Side-chain swaps in a minibinder designed against lumazine synthase

The target was 6,7-dimethyl-8-ribityllumazine synthase from Rhodococcus erythropolis.

Target sequence: MVMSEIQGQRIAFIQATWHRNIVDRARDGFTDAIVELGYPKDTVDFFEVPGAFEIPLHARRLAKTGRYQAIVAAGLVVDGGIYRHDFVATAVIDGLMRVQLDTDVPVFSVVLTPHHFHEHAEHVDYFSTHFVKKGAEAARAVDATVKSLKALPTS

Starting minibinder sequence: SNFEAFRVIADDPEEIKIFLKVLVKHAKGKLSDDEIRKIAYANIRFNFPEDSDDAKEAFAYVDELLS

Backbone model:
Amino acid sequence: MVMSEIQGQRIAFIQATWHRNIVDRARDGFTDAIVELGYPKDTVDFFEVPGAFEIPLHARRLAKTGRYQAIVAAGLVVDGGIYRHDFVATAVIDGLMRVQLDTDVPVFSVVLTPHHFHEHAEHVDYFSTHFVKKGAEAARAVDATVKSLKALPTS
Amino acid sequence: SNFEAFRVIADDPEEIKIFLKVLVKHAKGKLSDDEIRKIAYANIRFNFPEDSDDAKEAFAYVDELLS
């Protein structure tokens, strides 16, 4: 199965709402950049989930609809409970990799795990500005991948 | 394979190492080490300038995972 056989022309953007004031900035950056790259804004569907653990299931369901040529997952994973952030991030990335492998819909992760995150104004401002840039990077990755897949021979 | 399409957006070597470990876990036994290295290096280059210390650390980690 080659990537050029992926159906759909829409893009799904799935975001965790944990630390929304920061994660929404990735959506902003992605949206601005994807429009600049020539994708109509109304081809991007936005989905919110409570936390990063919920992302892989939603990504799998959306991939299986056949409507999406790309799925972007955005979240901020930091220590805040009984699990270390690297354990949570590993589980999420692992689940997202399985979604792509099982469905052939390309998946793009903006699930960041800063080691030194503290919830005070200077960190919130930095990560908010930073997530705008990371969202824009994800848009460029989507565009490059879509173009690359369209260039593959069909079977 | 569709391994080539997956992209992670990362800030530092510790973040990309999470992806690299997951990639090798899924790809070993399905792809050659050379194919795995190519995919891993493409993701590293997407996130870090190739001659940066961050990229060098990530490249070395790929070699470690495959050794």

All structures and outcomes here came from a predictive model, not from measurement, and real binding may differ.

The first round made the swap E14->T in the binder's first helix, where the glutamate rested against target H115. Predicted affinity was essentially unchanged, and the starting design remained the parent sequence. Threonine touched the same histidine, so this contact apparently needed neither length nor charge.

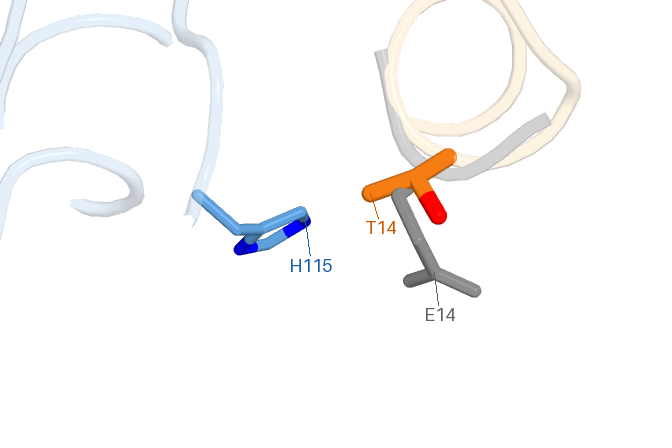
E14->T beside target H115, with the old side chain in gray, the new one in orange and target residues in blue. In every panel, a dashed line is a polar contact in that particular model; a bond that most other predictions lack is treated as absent in the text.

Round two combined A5->L and H26->Y. Binder A5, in the loop before the first strand, touched target P106, while H26, in the first helix, hydrogen-bonded to target D94 and lay against M97 and L101. The modelled interface improved, and both swaps entered the parent sequence. Leucine reached target Q100 and L149 as well as P106. Tyrosine kept the histidine's contacts and added packing against D94 and R98. Both larger side chains probably covered more surface, but the gain could not be assigned to either alone.

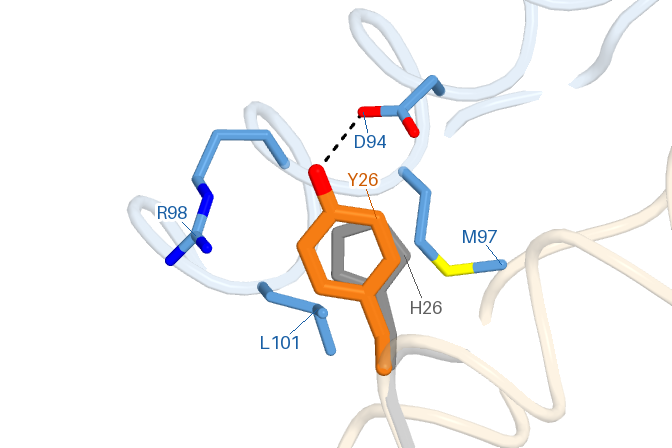
H26->Y with target D94, M97, R98 and L101.

Next came E15->Q, at a first-helix position that packed against target L112 and T113 and hydrogen-bonded to the T113 backbone. This design was predicted to bind better and became the parent sequence. Glutamine held on to T113 but not L112, and binder L5 gained a backbone hydrogen bond with target V107. A neutral amide may have been cheaper to shield from water than a carboxylate, although the local contacts offered no clear explanation.

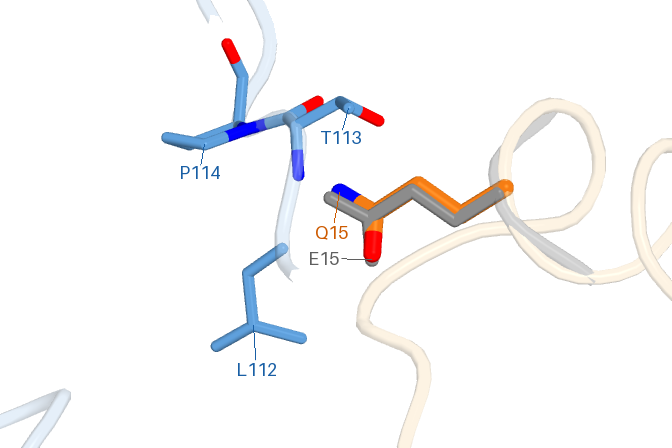
E15->Q near target L112, T113 and P114.

Round four tried E14->R, replacing the binder glutamate that leaned on target H115. It scored level with the parent sequence and was not kept. Arginine formed hydrogen bonds to target H85, H115 and the backbone of T113. Such bonds may do little more than replace those the same groups would make with water.

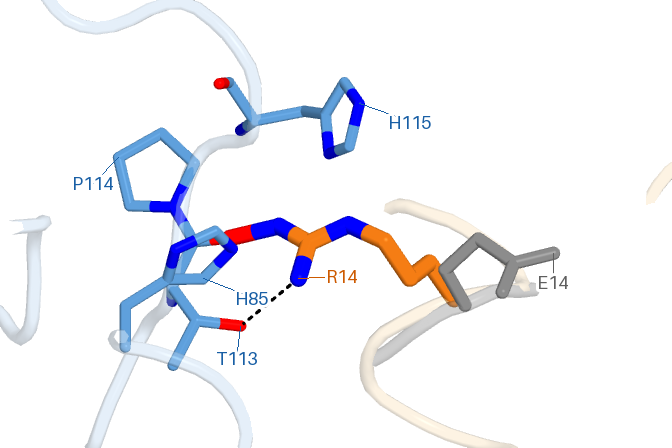
E14->R among target H85, T113, P114 and H115.

In round five, the swap was I9->D in the binder's first strand. Isoleucine paired through its backbone with target S109 and packed against S109, V110, K134, E137 and A138. Predicted affinity was far lower, so isoleucine stayed. Aspartate preserved the backbone pairing but packed only on K134, and its charge sat close to that of E137. Binder L5 also lost its bond to target V107. Lost hydrophobic packing and charge repulsion were the likely causes.

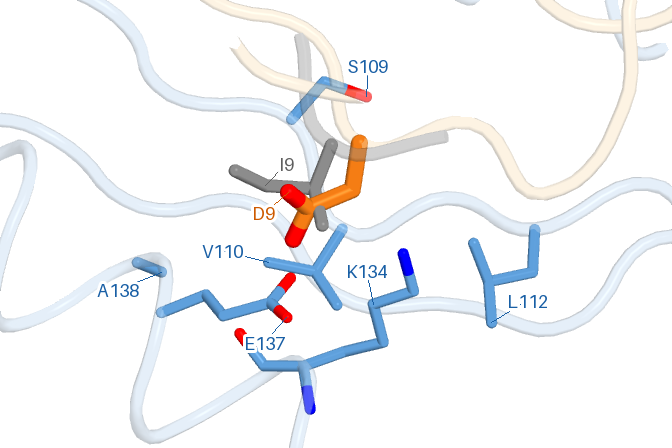
I9->D with target S109, V110, K134, E137 and A138.

Round six tested L5->R. In the parent sequence, this leucine touched target Q100, D104, P106 and L149, and its backbone bonded to V107. The modelled interface deteriorated sharply, and the swap was dropped. Arginine lay against target T145 and L149 instead, without the other contacts or the backbone bond. A long, charged side chain seemed a poor fit for the nonpolar patch around P106 and L149.

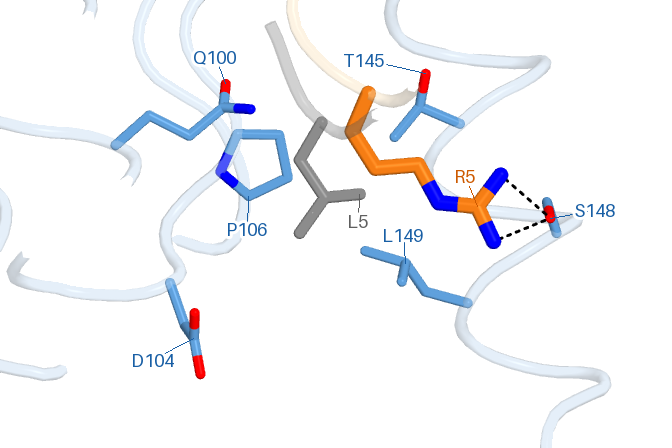
L5->R with target Q100, D104, P106, T145 and L149.

The seventh round made D11->A in the loop after the binder's first strand, where aspartate formed a hydrogen bond with target H130 and a salt bridge with K134. The variant scored far below the parent sequence and was discarded. Alanine only grazed those two residues, and binder L5 again lost its bond to target V107. The carboxylate had probably anchored this end of the strand, helping to hold the whole segment in place.

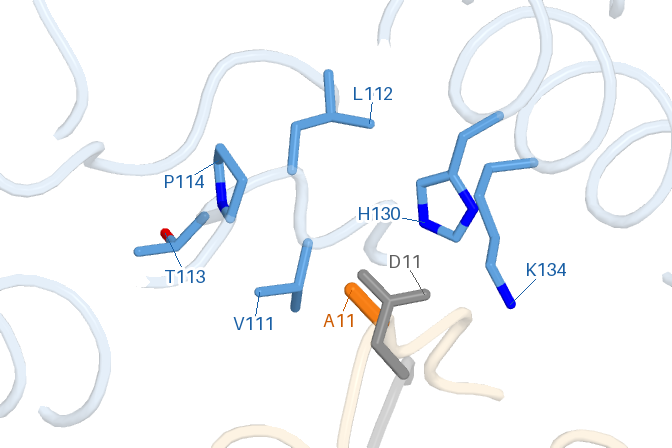
D11->A near target H130 and K134.

Round eight changed the neighbouring residue with A10->S. The alanine's contribution had been a hydrogen bond from its backbone to target K134. The swap was expected to enhance affinity and was carried forward. Serine itself made only glancing contact with target V111, T113 and K134, but the residues around it settled differently. Binder I9 gained a backbone bond with target V111 and packing on F108, while giving up side-chain contact with S109, K134 and E137, and binder D11 reached target F117. The benefit was probably indirect, arising from longer pairing between the binder and target strands.

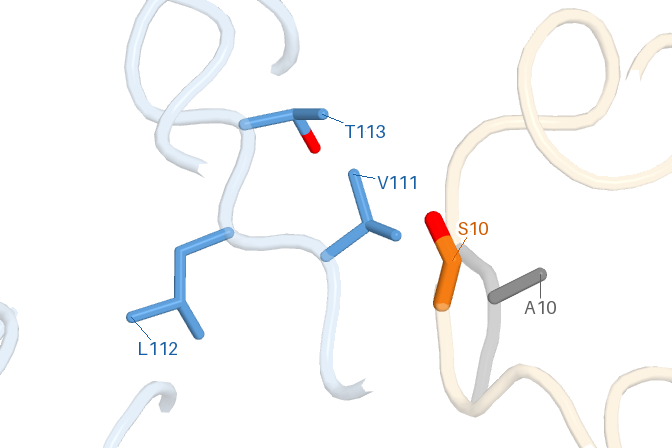
A10->S alongside target V111, L112 and T113.

Round nine paired two swaps in the binder's strand, F6->L and I9->T. F6 sat among target I93, L96, M97, Q100 and V107, and I9 now packed on F108, V110 and A138. The pair was predicted to bind much worse, and neither was kept. Leucine no longer reached I93, and threonine packed only on V110, though its backbone bonds survived. Either swap or both could have been responsible, but the result suggested that strand pairing needed substantial hydrophobic side chains to support it.

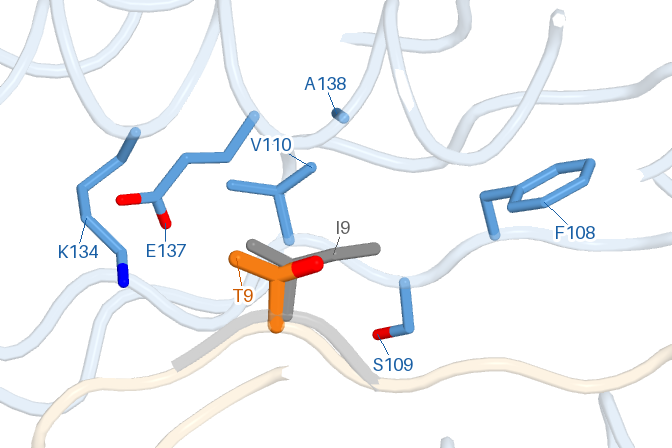
I9->T with target F108, S109, V110 and A138.

Round ten introduced D12->S at a binder loop residue that touched target T113. Predicted affinity hardly moved, and the parent sequence stood. Serine made the same contact, which suggested that this aspartate's charge, unlike that of its neighbour D11, was dispensable.

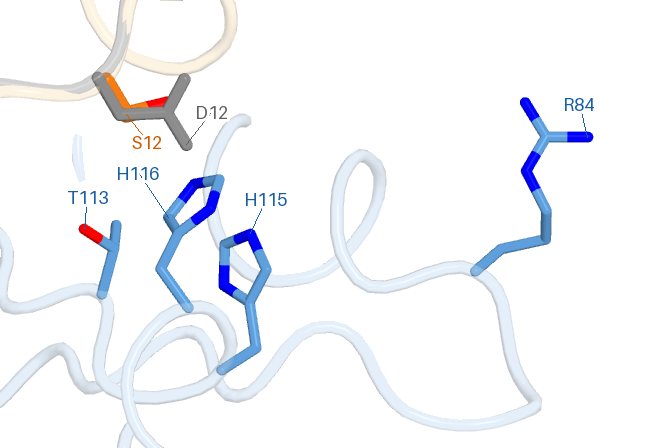
D12->S near target R84, T113, H115 and H116.

The swap in round eleven, S67->Q, was at the binder's C-terminus, which had no consistent contact with the target. The design scored about the same as the parent sequence and was set aside. Glutamine found no partner either, as was reasonable for a position away from the interface.

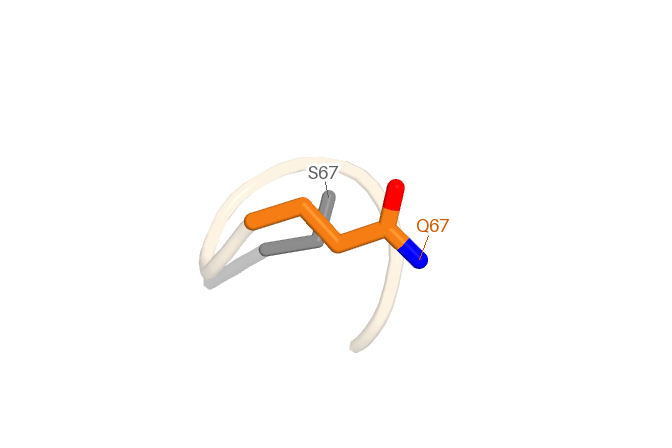
S67->Q, with no target residue close enough to be drawn.

Round twelve tried S10->K, replacing the binder serine that lightly brushed target V111, T113 and K134. This was expected to reduce affinity greatly, and serine was retained. Lysine made hydrogen bonds to target S109 and the V111 backbone, but binder L5 lost its contacts with target Q100, P106 and V107. Fitting a long, charged side chain where alanine and serine had sat probably disturbed the strand, at a cost the new bonds could not repay.

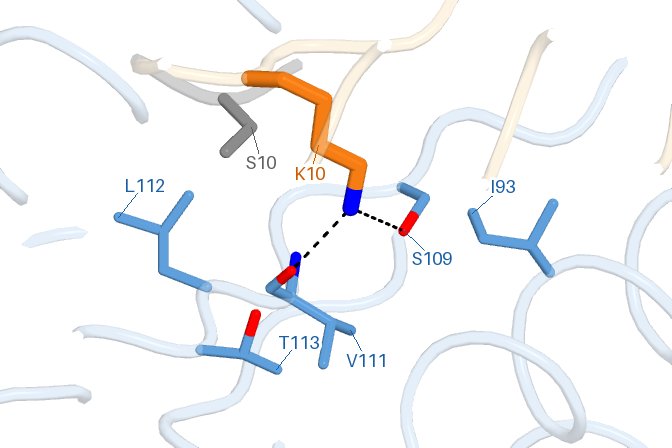
S10->K with target I93, S109, V111, L112 and T113.

Round thirteen repeated E14->R, now in the parent sequence carrying S10, where the glutamate had no lasting target contact. The modelled interface was neither better nor worse, and the swap was left out. This time arginine formed a salt bridge with target D86. Its different partners in the two backgrounds suggested a mobile side chain at the edge of the interface.

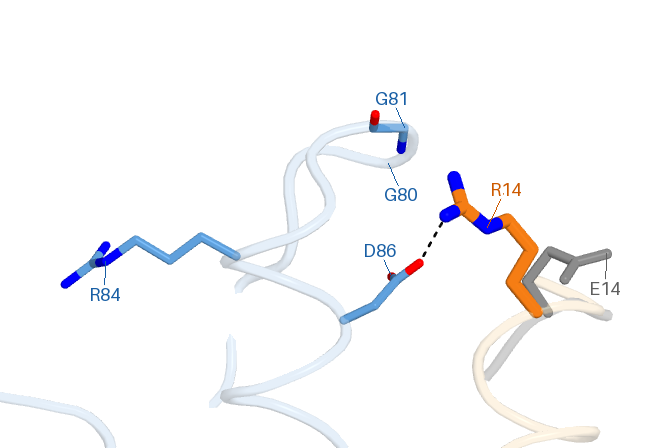
E14->R near target G80, G81, R84 and D86.

Round fourteen made Y26->N. The binder's tyrosine hydrogen-bonded to target D94 and packed along D94, M97, R98 and L101. Predicted affinity was comparable, so the parent sequence kept tyrosine. Asparagine lost much of the packing but still touched M97 and hydrogen-bonded to both D94 and R98. An aromatic ring was apparently optional here, perhaps because the extra polar bond compensated. Histidine, tyrosine and asparagine had all bonded to D94.

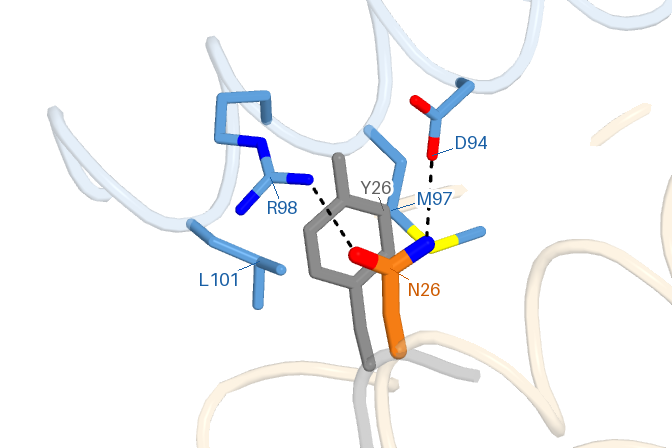
Y26->N with target D94, M97, R98 and L101.

In round fifteen, L5->D was combined with V22->H. Binder L5 packed on target Q100, P106 and L149 and bonded to the V107 backbone, while V22, in the first helix, sat against target I93, D94 and M97. The design scored far below the parent sequence and was rejected. The model could not place the binder with confidence, so there were no reliable new contacts to interpret. Putting polar groups into two largely hydrophobic contacts was a plausible cause, but their separate effects remained unknown.

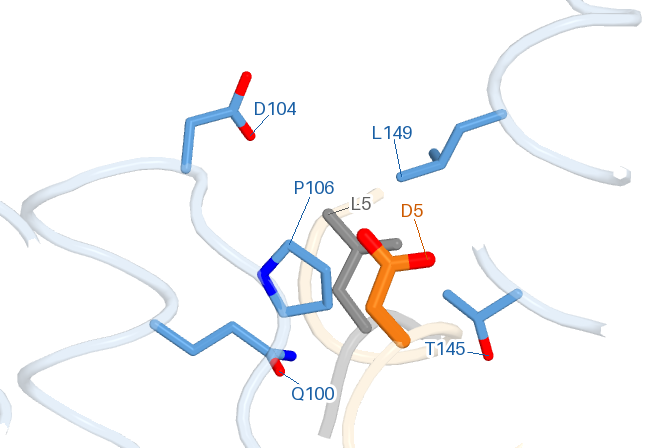
L5->D with target Q100, D104, P106, T145 and L149.

Round sixteen tested Q15->L, at a binder position that by then packed against target V111. No real change in affinity was predicted, and glutamine stayed. Leucine also packed on V111, so the contact seemed to be one that either side chain could supply, with no reward for extra hydrophobicity.

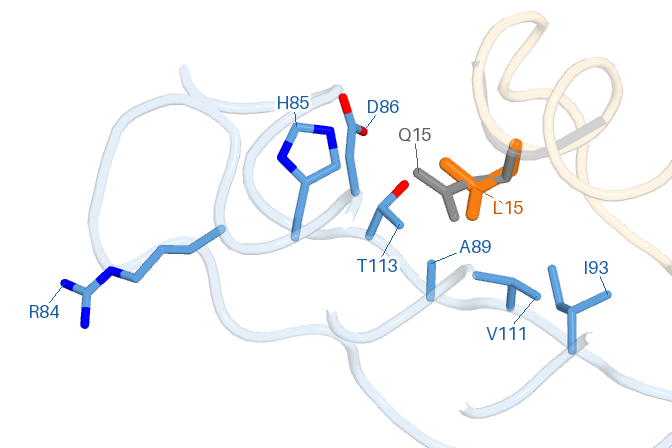
Q15->L with target D86, A89, I93, V111 and T113.

Round seventeen joined D12->S with Q15->E, at binder residues touching target T113 and V111, respectively. The pair scored on a par with the parent sequence and was not adopted. Serine kept T113, and glutamate packed on target V78 and V111. Restoring the original glutamate thus carried no evident penalty. Glutamine's earlier advantage may have depended on its surroundings, since positions 10 and 12 had both changed.

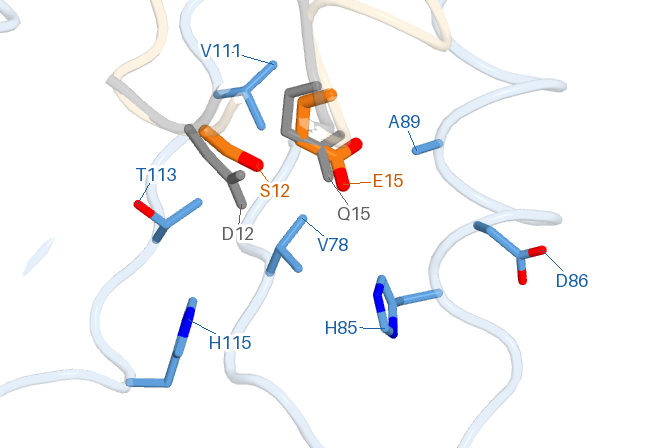
Q15->E and D12->S near target V78, V111, T113 and H115.

Round eighteen made R7->I in the binder's strand, where arginine formed backbone hydrogen bonds with target V107 and S109 and packed on F108. The variant was predicted to bind about equally well, and the parent sequence was unchanged. Isoleucine reproduced all these contacts. The position probably worked mainly through its backbone, with either side chain offering enough nonpolar surface for F108.

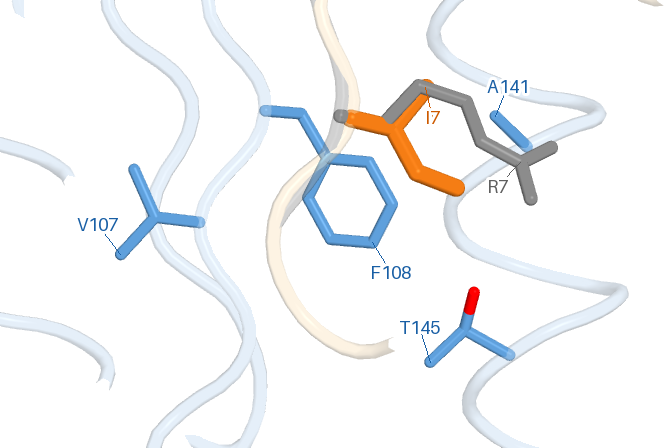
R7->I with target V107, F108, A141 and T145.

Round nineteen tried E14->Y, again replacing a binder glutamate that had no stable partner on the target. Predicted affinity stayed where it was, and the swap was not taken up. Tyrosine packed against target D86 and hydrogen-bonded to it. As with threonine and arginine, contacts made from this position seemed too peripheral to matter.

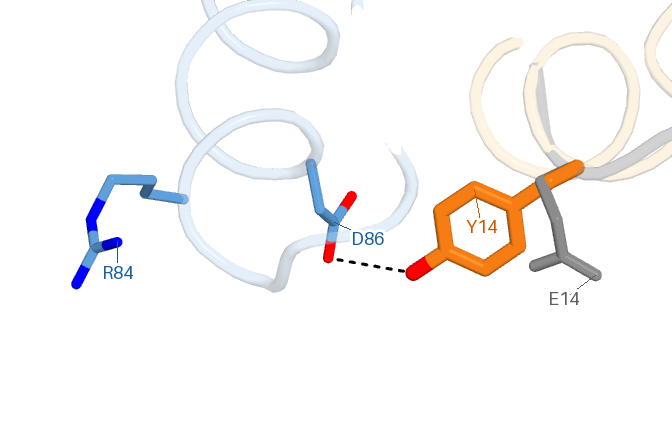
E14->Y near target R84 and D86.

The best design overall was the parent sequence established in round eight, carrying A5->L, A10->S, E15->Q and H26->Y. It was predicted to bind far better than the starting design, and its interface was modelled with confidence.

Final sequence: SNFELFRVISDDPEQIKIFLKVLVKYAKGKLSDDEIRKIAYANIRFNFPEDSDDAKEAFAYVDELLS

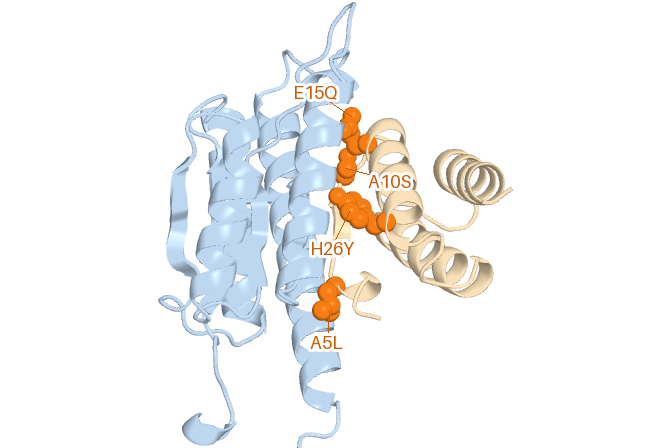
The whole final complex, with the target in pale blue, the binder in pale orange and the side chains that differ from the start as orange spheres.

Taken together, the predictions favored a binder strand paired with target V107, S109 and V111 through the backbones of binder residues 5, 7 and 9. They favored hydrophobic side chains along it: leucine at 5 against target P106 and L149, and isoleucine at 9 against F108, V110 and A138. Phenylalanine at 6, beside target I93, L96 and M97, looked worth keeping, though it was never changed alone. The strand was best followed by a small residue at 10, preferably serine, and an aspartate at 11 facing target H130 and K134.

In the favored model, the binder's first helix laid I18, F19, V22 and L23 over the target surface around A89, I93 and M97, with binder K25 and a hydrogen-bonding side chain at 26 meeting target D94. Most of these helix positions were not tested individually. Binder positions 7, 12, 14 and 67 tolerated the swaps tried, as did 15 once S10 was in place. The predictions argued against arginine at 5, aspartate at 9, lysine at 10, removing the carboxylate at 11, and the paired changes that shrank 6 and 9 or made 5 and 22 polar. Extra polar contacts at the rim brought no predicted gain.